# Designing a minibinder for a Uma2 family endonuclease

The target is a Uma2 family endonuclease from Acidobacteriota.

Target sequence: MSAVLDLPRIIEKRNVALSSVKKFVALALEEEIPITLLPVSWETYEEILTERNGTHNPRFFYHDGKLLIMPTSLEHEAIIYFLELFINFVTVEWQINCTGFRSATFQREDIEDGFEPDSCFYFGENEAKMLGKKRFDGLQDPPPDLVIEVDITSLSDVRFETFALFGVPEIWRFYDEKMQILKLEKGKYEIAEKSLALPLVVAEKLTEFIYESVNINRLEWIGKVRDWAKSVK

The binder is a helical protein of 84 residues.

Starting sequence: DAEDILMQYQLLILLIAQKIEEYSKGDDPKSKLIAKKLDKLMKKAFKKYKKFLDKANKGGLSEDDIKEAKQEIKDIVDEVEEIQ

This is the structural model for those sequences.
Amino acid sequence: MSAVLDLPRIIEKRNVALSSVKKFVALALEEEIPITLLPVSWETYEEILTERNGTHNPRFFYHDGKLLIMPTSLEHEAIIYFLELFINFVTVEWQINCTGFRSATFQREDIEDGFEPDSCFYFGENEAKMLGKKRFDGLQDPPPDLVIEVDITSLSDVRFETFALFGVPEIWRFYDEKMQILKLEKGKYEIAEKSLALPLVVAEKLTEFIYESVNINRLEWIGKVRDWAKSVK
Amino acid sequence: DAEDILMQYQLLILLIAQKIEEYSKGDDPKSKLIAKKLDKLMKKAFKKYKKFLDKANKGGLSEDDIKEAKQEIKDIVDEVEEIQ
């Protein structure tokens, strides 16, 4: 018996069963940390989505046989909430149509890939295409113009491979206590100073507003966002 | 190296889960007892994974932390073999 048996070689020969995935989902939720499972079949991924019956905690990403299980936390939800408020109030002030789908499921069976972002938005022509939609159609519908991802505890970026494959042009990422704006360039995400969808928005300003969100009440915060949006238009 | 340790924890936890599945198919009391012991061990491994991940995210991993994690992974592998 080899004392140096290669764990990856043994495990990777066999798909993770649905019952095991369910145990890891429960564990991820209990401990509030992400788990990556490999290999998981597309069929098992679809079964997990069906059985949860509309809940989106944890969020799932599926790419190249990897299933990422992303639980949320109070801190995650708070940051997402304030970023959504920010977008909603600046777009009202600048009279830009946008539609958000929160943590909707985006799947493409033809490439066996799927994701559920922390939040997402459509603007302009794509917003019009998505009005009234109840489900994403991976063969006909565009990806979100903007995805929000809050990264307090993650070290792995399976998510960004999936976003790039779908062609998501822009991500607002909270990482290492700061907001980053990421633009898709030649299949990879690069840090950008200002937003593609909302060109008056810069990453530094997003960071300032997230910091402010824990220091003043919500009404004062909204007022500051609206005043800022008026001042820069 | 930190990413290697995190991957090894995840693979170890997955290995234990696969073995729990195997023993859960048996209806005999011995298989059920083994599955319960493995379940406790999986939760132990996950707690150690979480501790290591939290420290890695804070940027405070030392060479001693990495050595300790390697030993913890080895100890849990040995416990999996002993339970069976």

The site spans the target's N-terminal region around I11 and R14, a helix bearing F24 and L27, the stretch from I33 to T36, and a loop around L155. Nothing here is measured: all structures and effects on binding are model predictions. Each variant is built from and compared with the reference, the best design so far. Mutations are always in the binder.

## Variant 1

Problem: Estimate whether L11->V, E21->L and N57->Y improve, impair or maintain binding.

Solution: They likely impair it. In the reference, L11 packs against target P8 and I11, E21 forms a salt bridge with target R14, and N57 rests on target T153. The variant has no reliable pose, so the cause is unresolved.

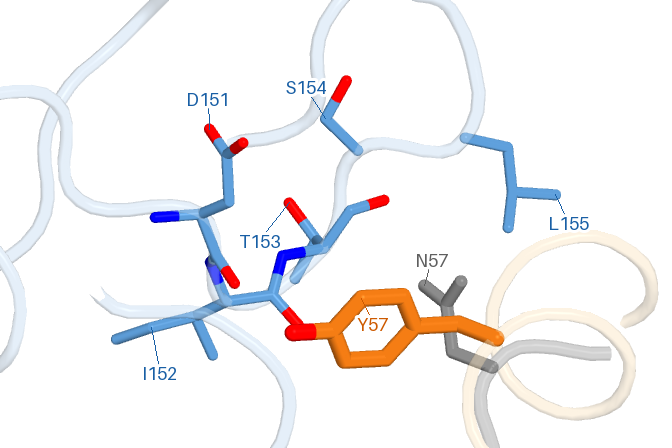
N57->Y on the reference pose near target I152, T153 and L155, with the old side chain gray, the new one orange and target residues blue. Throughout, dashed lines are the polar contacts of just the one model drawn; some don't hold up in repeat predictions, and the text doesn't count them.

## Variant 2

Problem: Is the variant with L6->V, E21->Y and Y49->W a predicted upgrade or downgrade?

Solution: A downgrade. The model cannot place it confidently. Besides removing E21's charge, it shortens L6, which meets target L155, and enlarges Y49, which lies on target I33 and hydrogen-bonds to the P34 backbone. Any of these could matter.

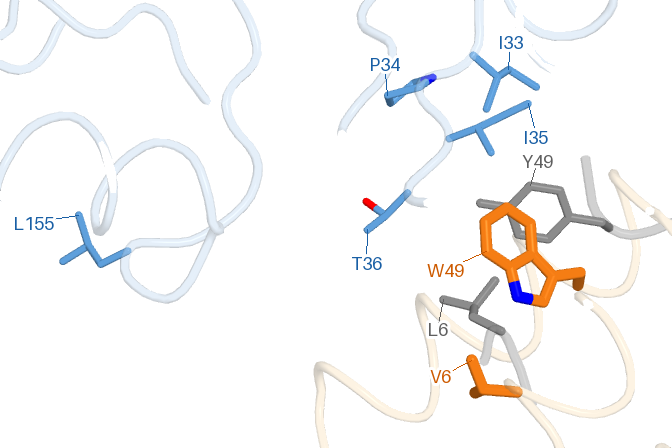
Y49->W and L6->V with target I33, P34 and L155.

## Variant 3

Problem: Is E22->D bad news for predicted binding?

Solution: No, good news: it rises. The shorter acid keeps the salt bridge to target R14, despite lying near the like-charged target E12. Binder Q18 gains contacts with target E12 and R14, and E21 hydrogen-bonds to the target's A17 backbone, though L14 leaves target V16. Aspartate may let this loop settle more snugly. The variant becomes the reference.

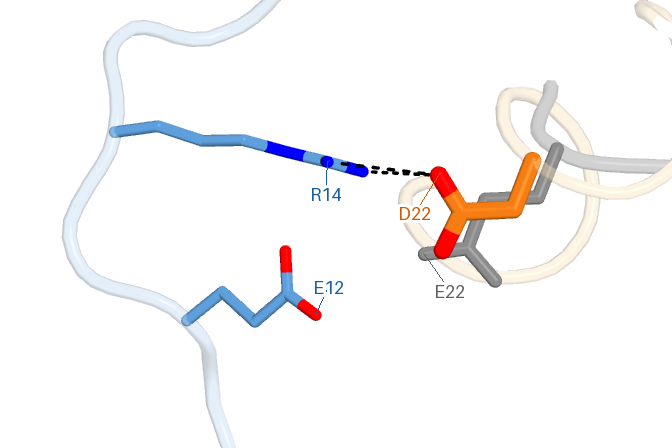
E22->D beside target E12 and R14.

## Variant 4

Problem: Is the D22->Y variant expected to bind more or less avidly?

Solution: Less avidly. Tyrosine makes no lasting target contact. The salt bridge to target R14 disappears, as do the hydrogen bonds that Q18 and E21 just gained. Position 22 appears to suit an acid, preferably a short one.

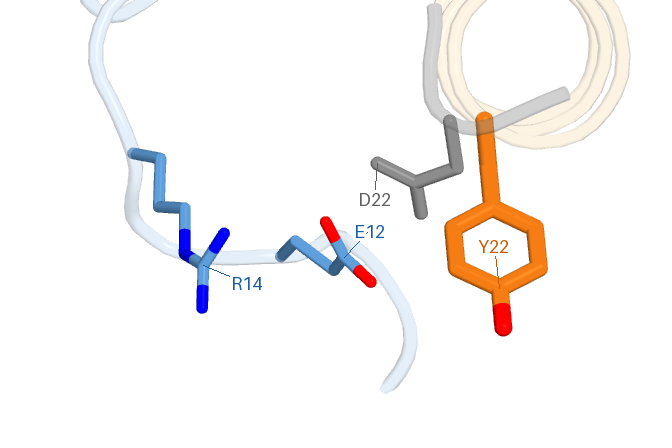
D22->Y beside target E12 and R14.

## Variant 5

Problem: Do L15->K, K47->Y and I73->V sacrifice predicted binding strength?

Solution: Yes. L15 packs on target I10 and I11, while lysine keeps only I10, and binder L11 and L14 also lose packing. A charge may sit poorly on this hydrophobic patch, but the mutations at 47 and 73, positions that only graze the target, could contribute.

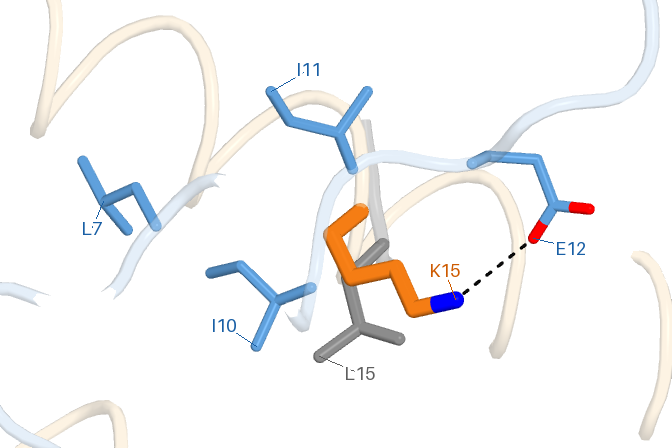
L15->K near target L7, I10 and I11.

## Variant 6

Problem: Estimate how E3->Q, L11->A and L14->V affect binding.

Solution: They likely improve it. Where E3 only brushes target L155, Q3 packs there and hydrogen-bonds to the target's S154 and S156 backbone; its amide can donate hydrogen bonds, unlike a carboxylate. A11 gives up leucine's contacts with target L7, P8 and I11, and V14 trades target I11 for L37. Smaller side chains may seat the helix better, though no mutation is tested alone. All three carry forward.

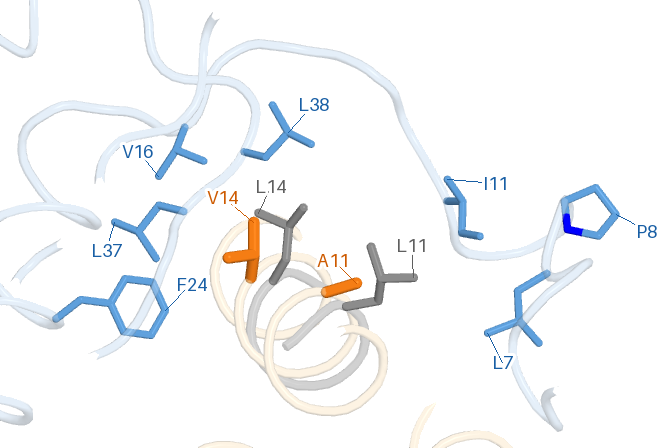
L14->V and L11->A among target L7, P8, I11 and L37.

## Variant 7

Problem: Do Q10->P, E21->Q and E81->D make a predicted upgrade or downgrade?

Solution: A large downgrade. Q10 packs on target I35 and T36 and hydrogen-bonds to the T36 backbone. Proline, which tends to distort helices, meets target F24 instead. Q21 loses the hydrogen bond to target S20, and position 81 stays clear of the interface. Proline is the leading suspect, though untested alone.

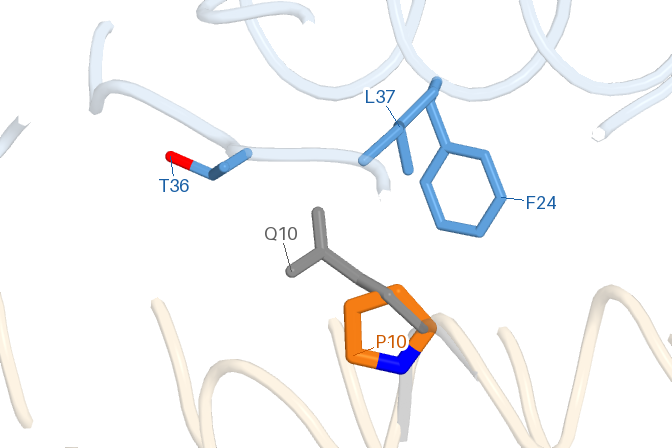
Q10->P near target F24, T36 and L37, with the old binder laid onto the new pose.

## Variant 8

Problem: Are Q18->M, K43->R and V77->I bad news for modelled binding?

Solution: No, it rises. M18 gives up a side-chain hydrogen bond to target R14 but keeps its backbone one, and adds packing on target V16. R43 reaches target L27, where lysine had no stable partner, and I77 packs on target V4. Added nonpolar contact plausibly explains the joint gain. This is the new reference.

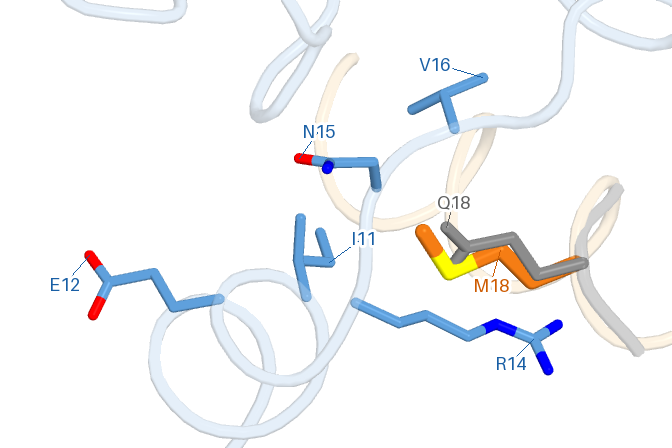
Q18->M beside target R14 and V16.

## Variant 9

Problem: With Q3->L, L6->M and E21->R, is the binder expected to bind more or less avidly?

Solution: Less avidly, and in a different pose. L3 loses glutamine's hydrogen bonds to the target loop, M6 moves from target L155 to R14 and P39, and R21 pairs with target E31 instead of R14. Charge reversal may encourage the move, but its effect is not isolated.

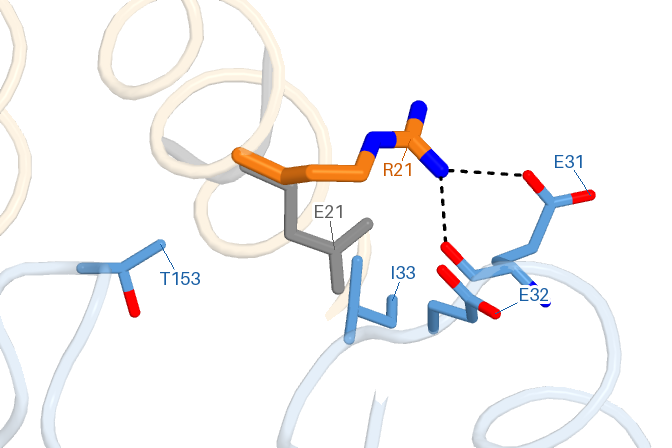
E21->R near target E31 and I33, with the old binder laid onto the new pose.

## Variant 10

Problem: Do M18->P, K19->R and F46->Y sacrifice predicted strength?

Solution: Yes, severely, and no dependable pose remains. Proline may disrupt the helix where M18 meets target R14 and V16. Tyrosine adds a hydroxyl where F46 nestles among target L27, E31, I33 and I35. K19 only skims target R14, making it a weaker suspect.

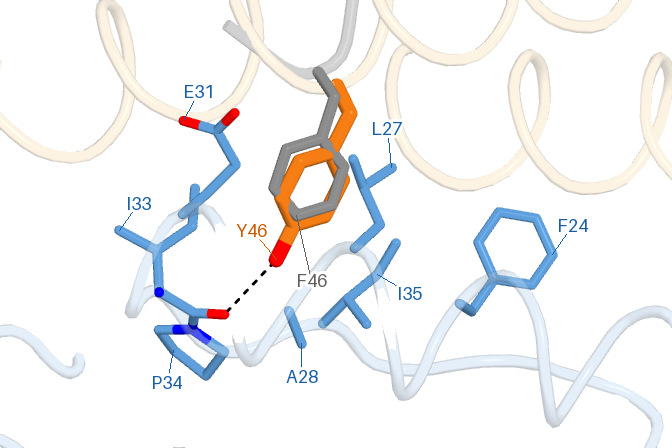
F46->Y among target L27, E31, I33 and I35.

## Variant 11

Problem: Estimate the effect of E21->W, R43->L and F46->M on binding.

Solution: They likely impair it greatly. The pose is again uncertain. A bulky ring replaces E21 beside target R14 and S20, while both R43 and F46, which pack on target L27, are altered. Losing F46's flat ring may be costly, but the effects cannot be separated.

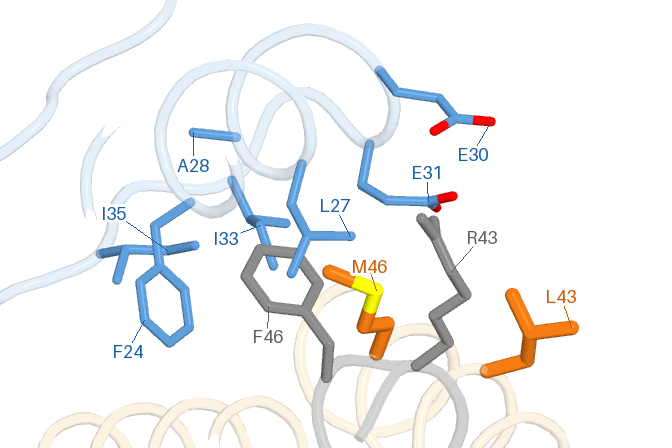
F46->M and R43->L near target L27, E31 and I35.

## Variant 12

Problem: Is the L15->N, E21->D and N57->Q variant a predicted upgrade or downgrade?

Solution: A steep downgrade. N15 gains a hydrogen bond to the target's I10 backbone, but D21 drops its contacts with target R14, A17 and S20. Q57 keeps a hydrogen bond to target I152 and loses those to T153 and S154, while Q3 leaves target S156. Side-chain length may matter in these polar contacts.

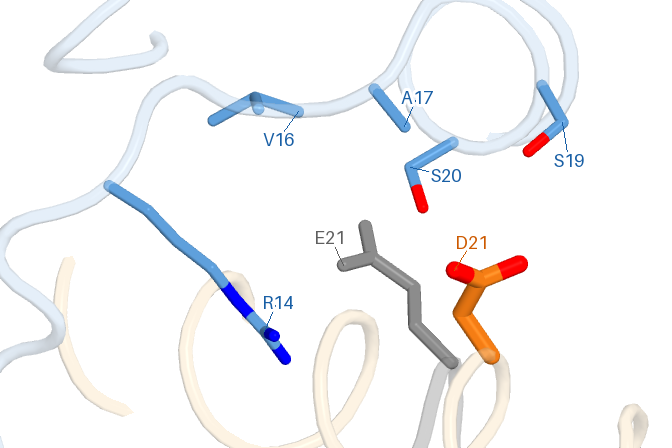
E21->D near target R14, A17, S19 and S20.

## Variant 13

Problem: Are L6->Y, A17->P and M42->S bad news for predicted binding?

Solution: Yes, it suffers badly. The pose shifts. Y6 still meets target L155 and P17 still meets target F24, but S42 and I13 both lose F24. A helix kink and a shortened side chain could together undo the packing around that ring.

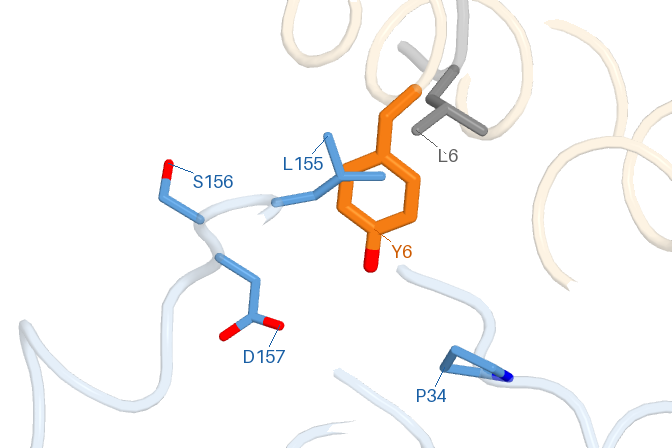
L6->Y near target P34, L155 and S156.

## Variant 14

Problem: Is the I13->L variant expected to bind more or less avidly?

Solution: More avidly. Both isomers pack on target F24 and I35, but leucine branches farther from the backbone and favors helices, which may refine the fit. Elsewhere, Q3 gains a hydrogen bond to target S156, R43 a salt bridge to target E30, and F46 packing on target A28. The variant becomes the reference.

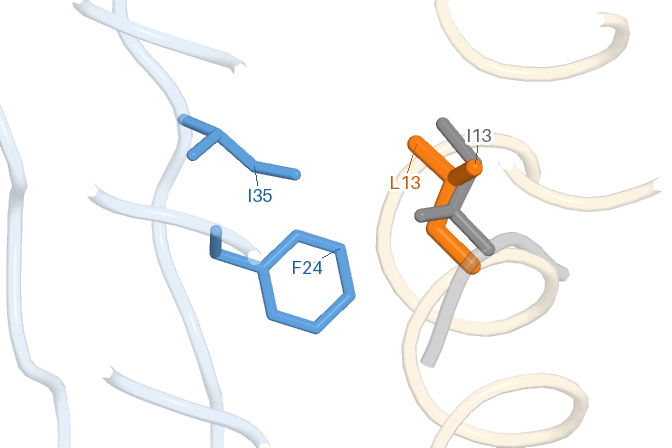
I13->L against target F24 and I35.

## Variant 15

Problem: Do Q10->E, G26->D and M42->V sacrifice predicted strength?

Solution: No, it is roughly preserved. E10 keeps glutamine's packing and its hydrogen bond to the target's T36 backbone. V42 leaves target K23 but retains F24, and position 26 remains out of contact. The reference stays.

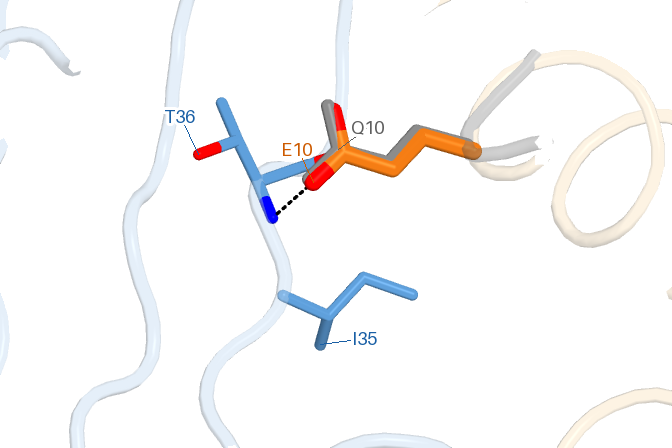
Q10->E beside target I35 and T36.

## Variant 16

Problem: Estimate whether E21->V improves, impairs or maintains binding.

Solution: It likely maintains it. Valine gives up the salt bridge to target R14 and the hydrogen bonds to target A17 and S20, and M18 loses its hydrogen bond to R14. These contacts seem dispensable here, which cautions against blaming earlier setbacks on their loss alone. The reference stays.

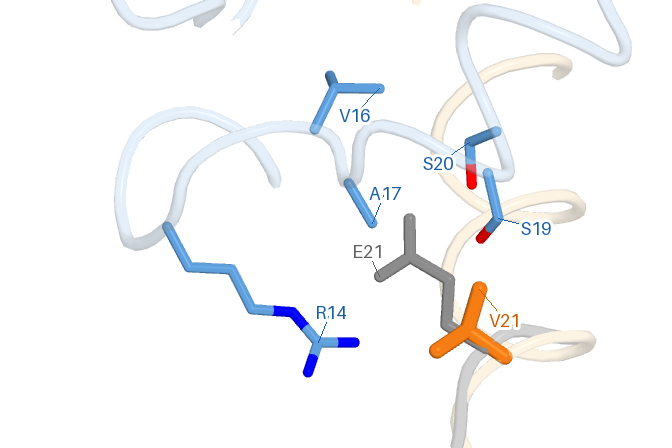
E21->V near target R14, A17, S19 and S20.

## What this target wants

The best design is variant 14, carrying E3->Q, L11->A, I13->L, L14->V, Q18->M, E22->D, K43->R and V77->I. It is predicted to bind far better than the start, with a confidently modelled interface.

Final sequence: DAQDILMQYQALLVLIAMKIEDYSKGDDPKSKLIAKKLDKLMRKAFKKYKKFLDKANKGGLSEDDIKEAKQEIKDIIDEVEEIQ

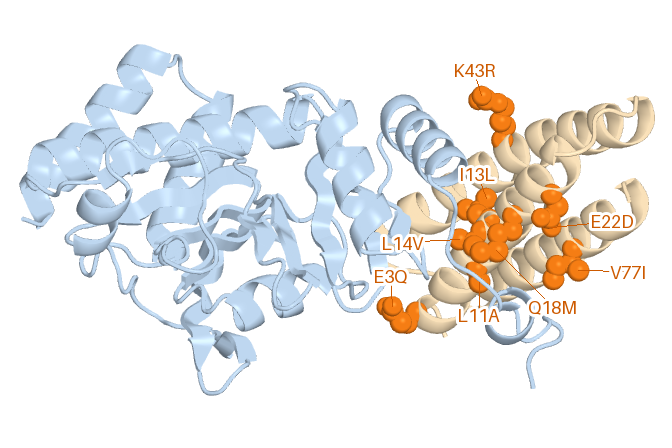
The final complex, with the target pale blue, the binder pale orange and side chains that differ from the start as orange spheres.

The predictions favor a hydrophobic center: binder L13, A17, M42 and F46 against the target surface from F24 to I35. Toward the target's N-terminus, they favor small side chains at binder positions 11 and 14 and longer nonpolar ones at 15 and 18.

Around the edges, they favor binder D22 facing target R14, R43 facing target E30, glutamine or glutamate at 10 against target T36, and the amides Q3 and N57 along the target's I152 to S156 loop. Binder position 21 tolerates valine.

The predictions argue against tyrosine at binder position 22, proline in the first helix, and replacing L15 or F46. Only the preferences at 13, 21 and 22 rest on single mutations; the others are inferred from contacts and combined changes.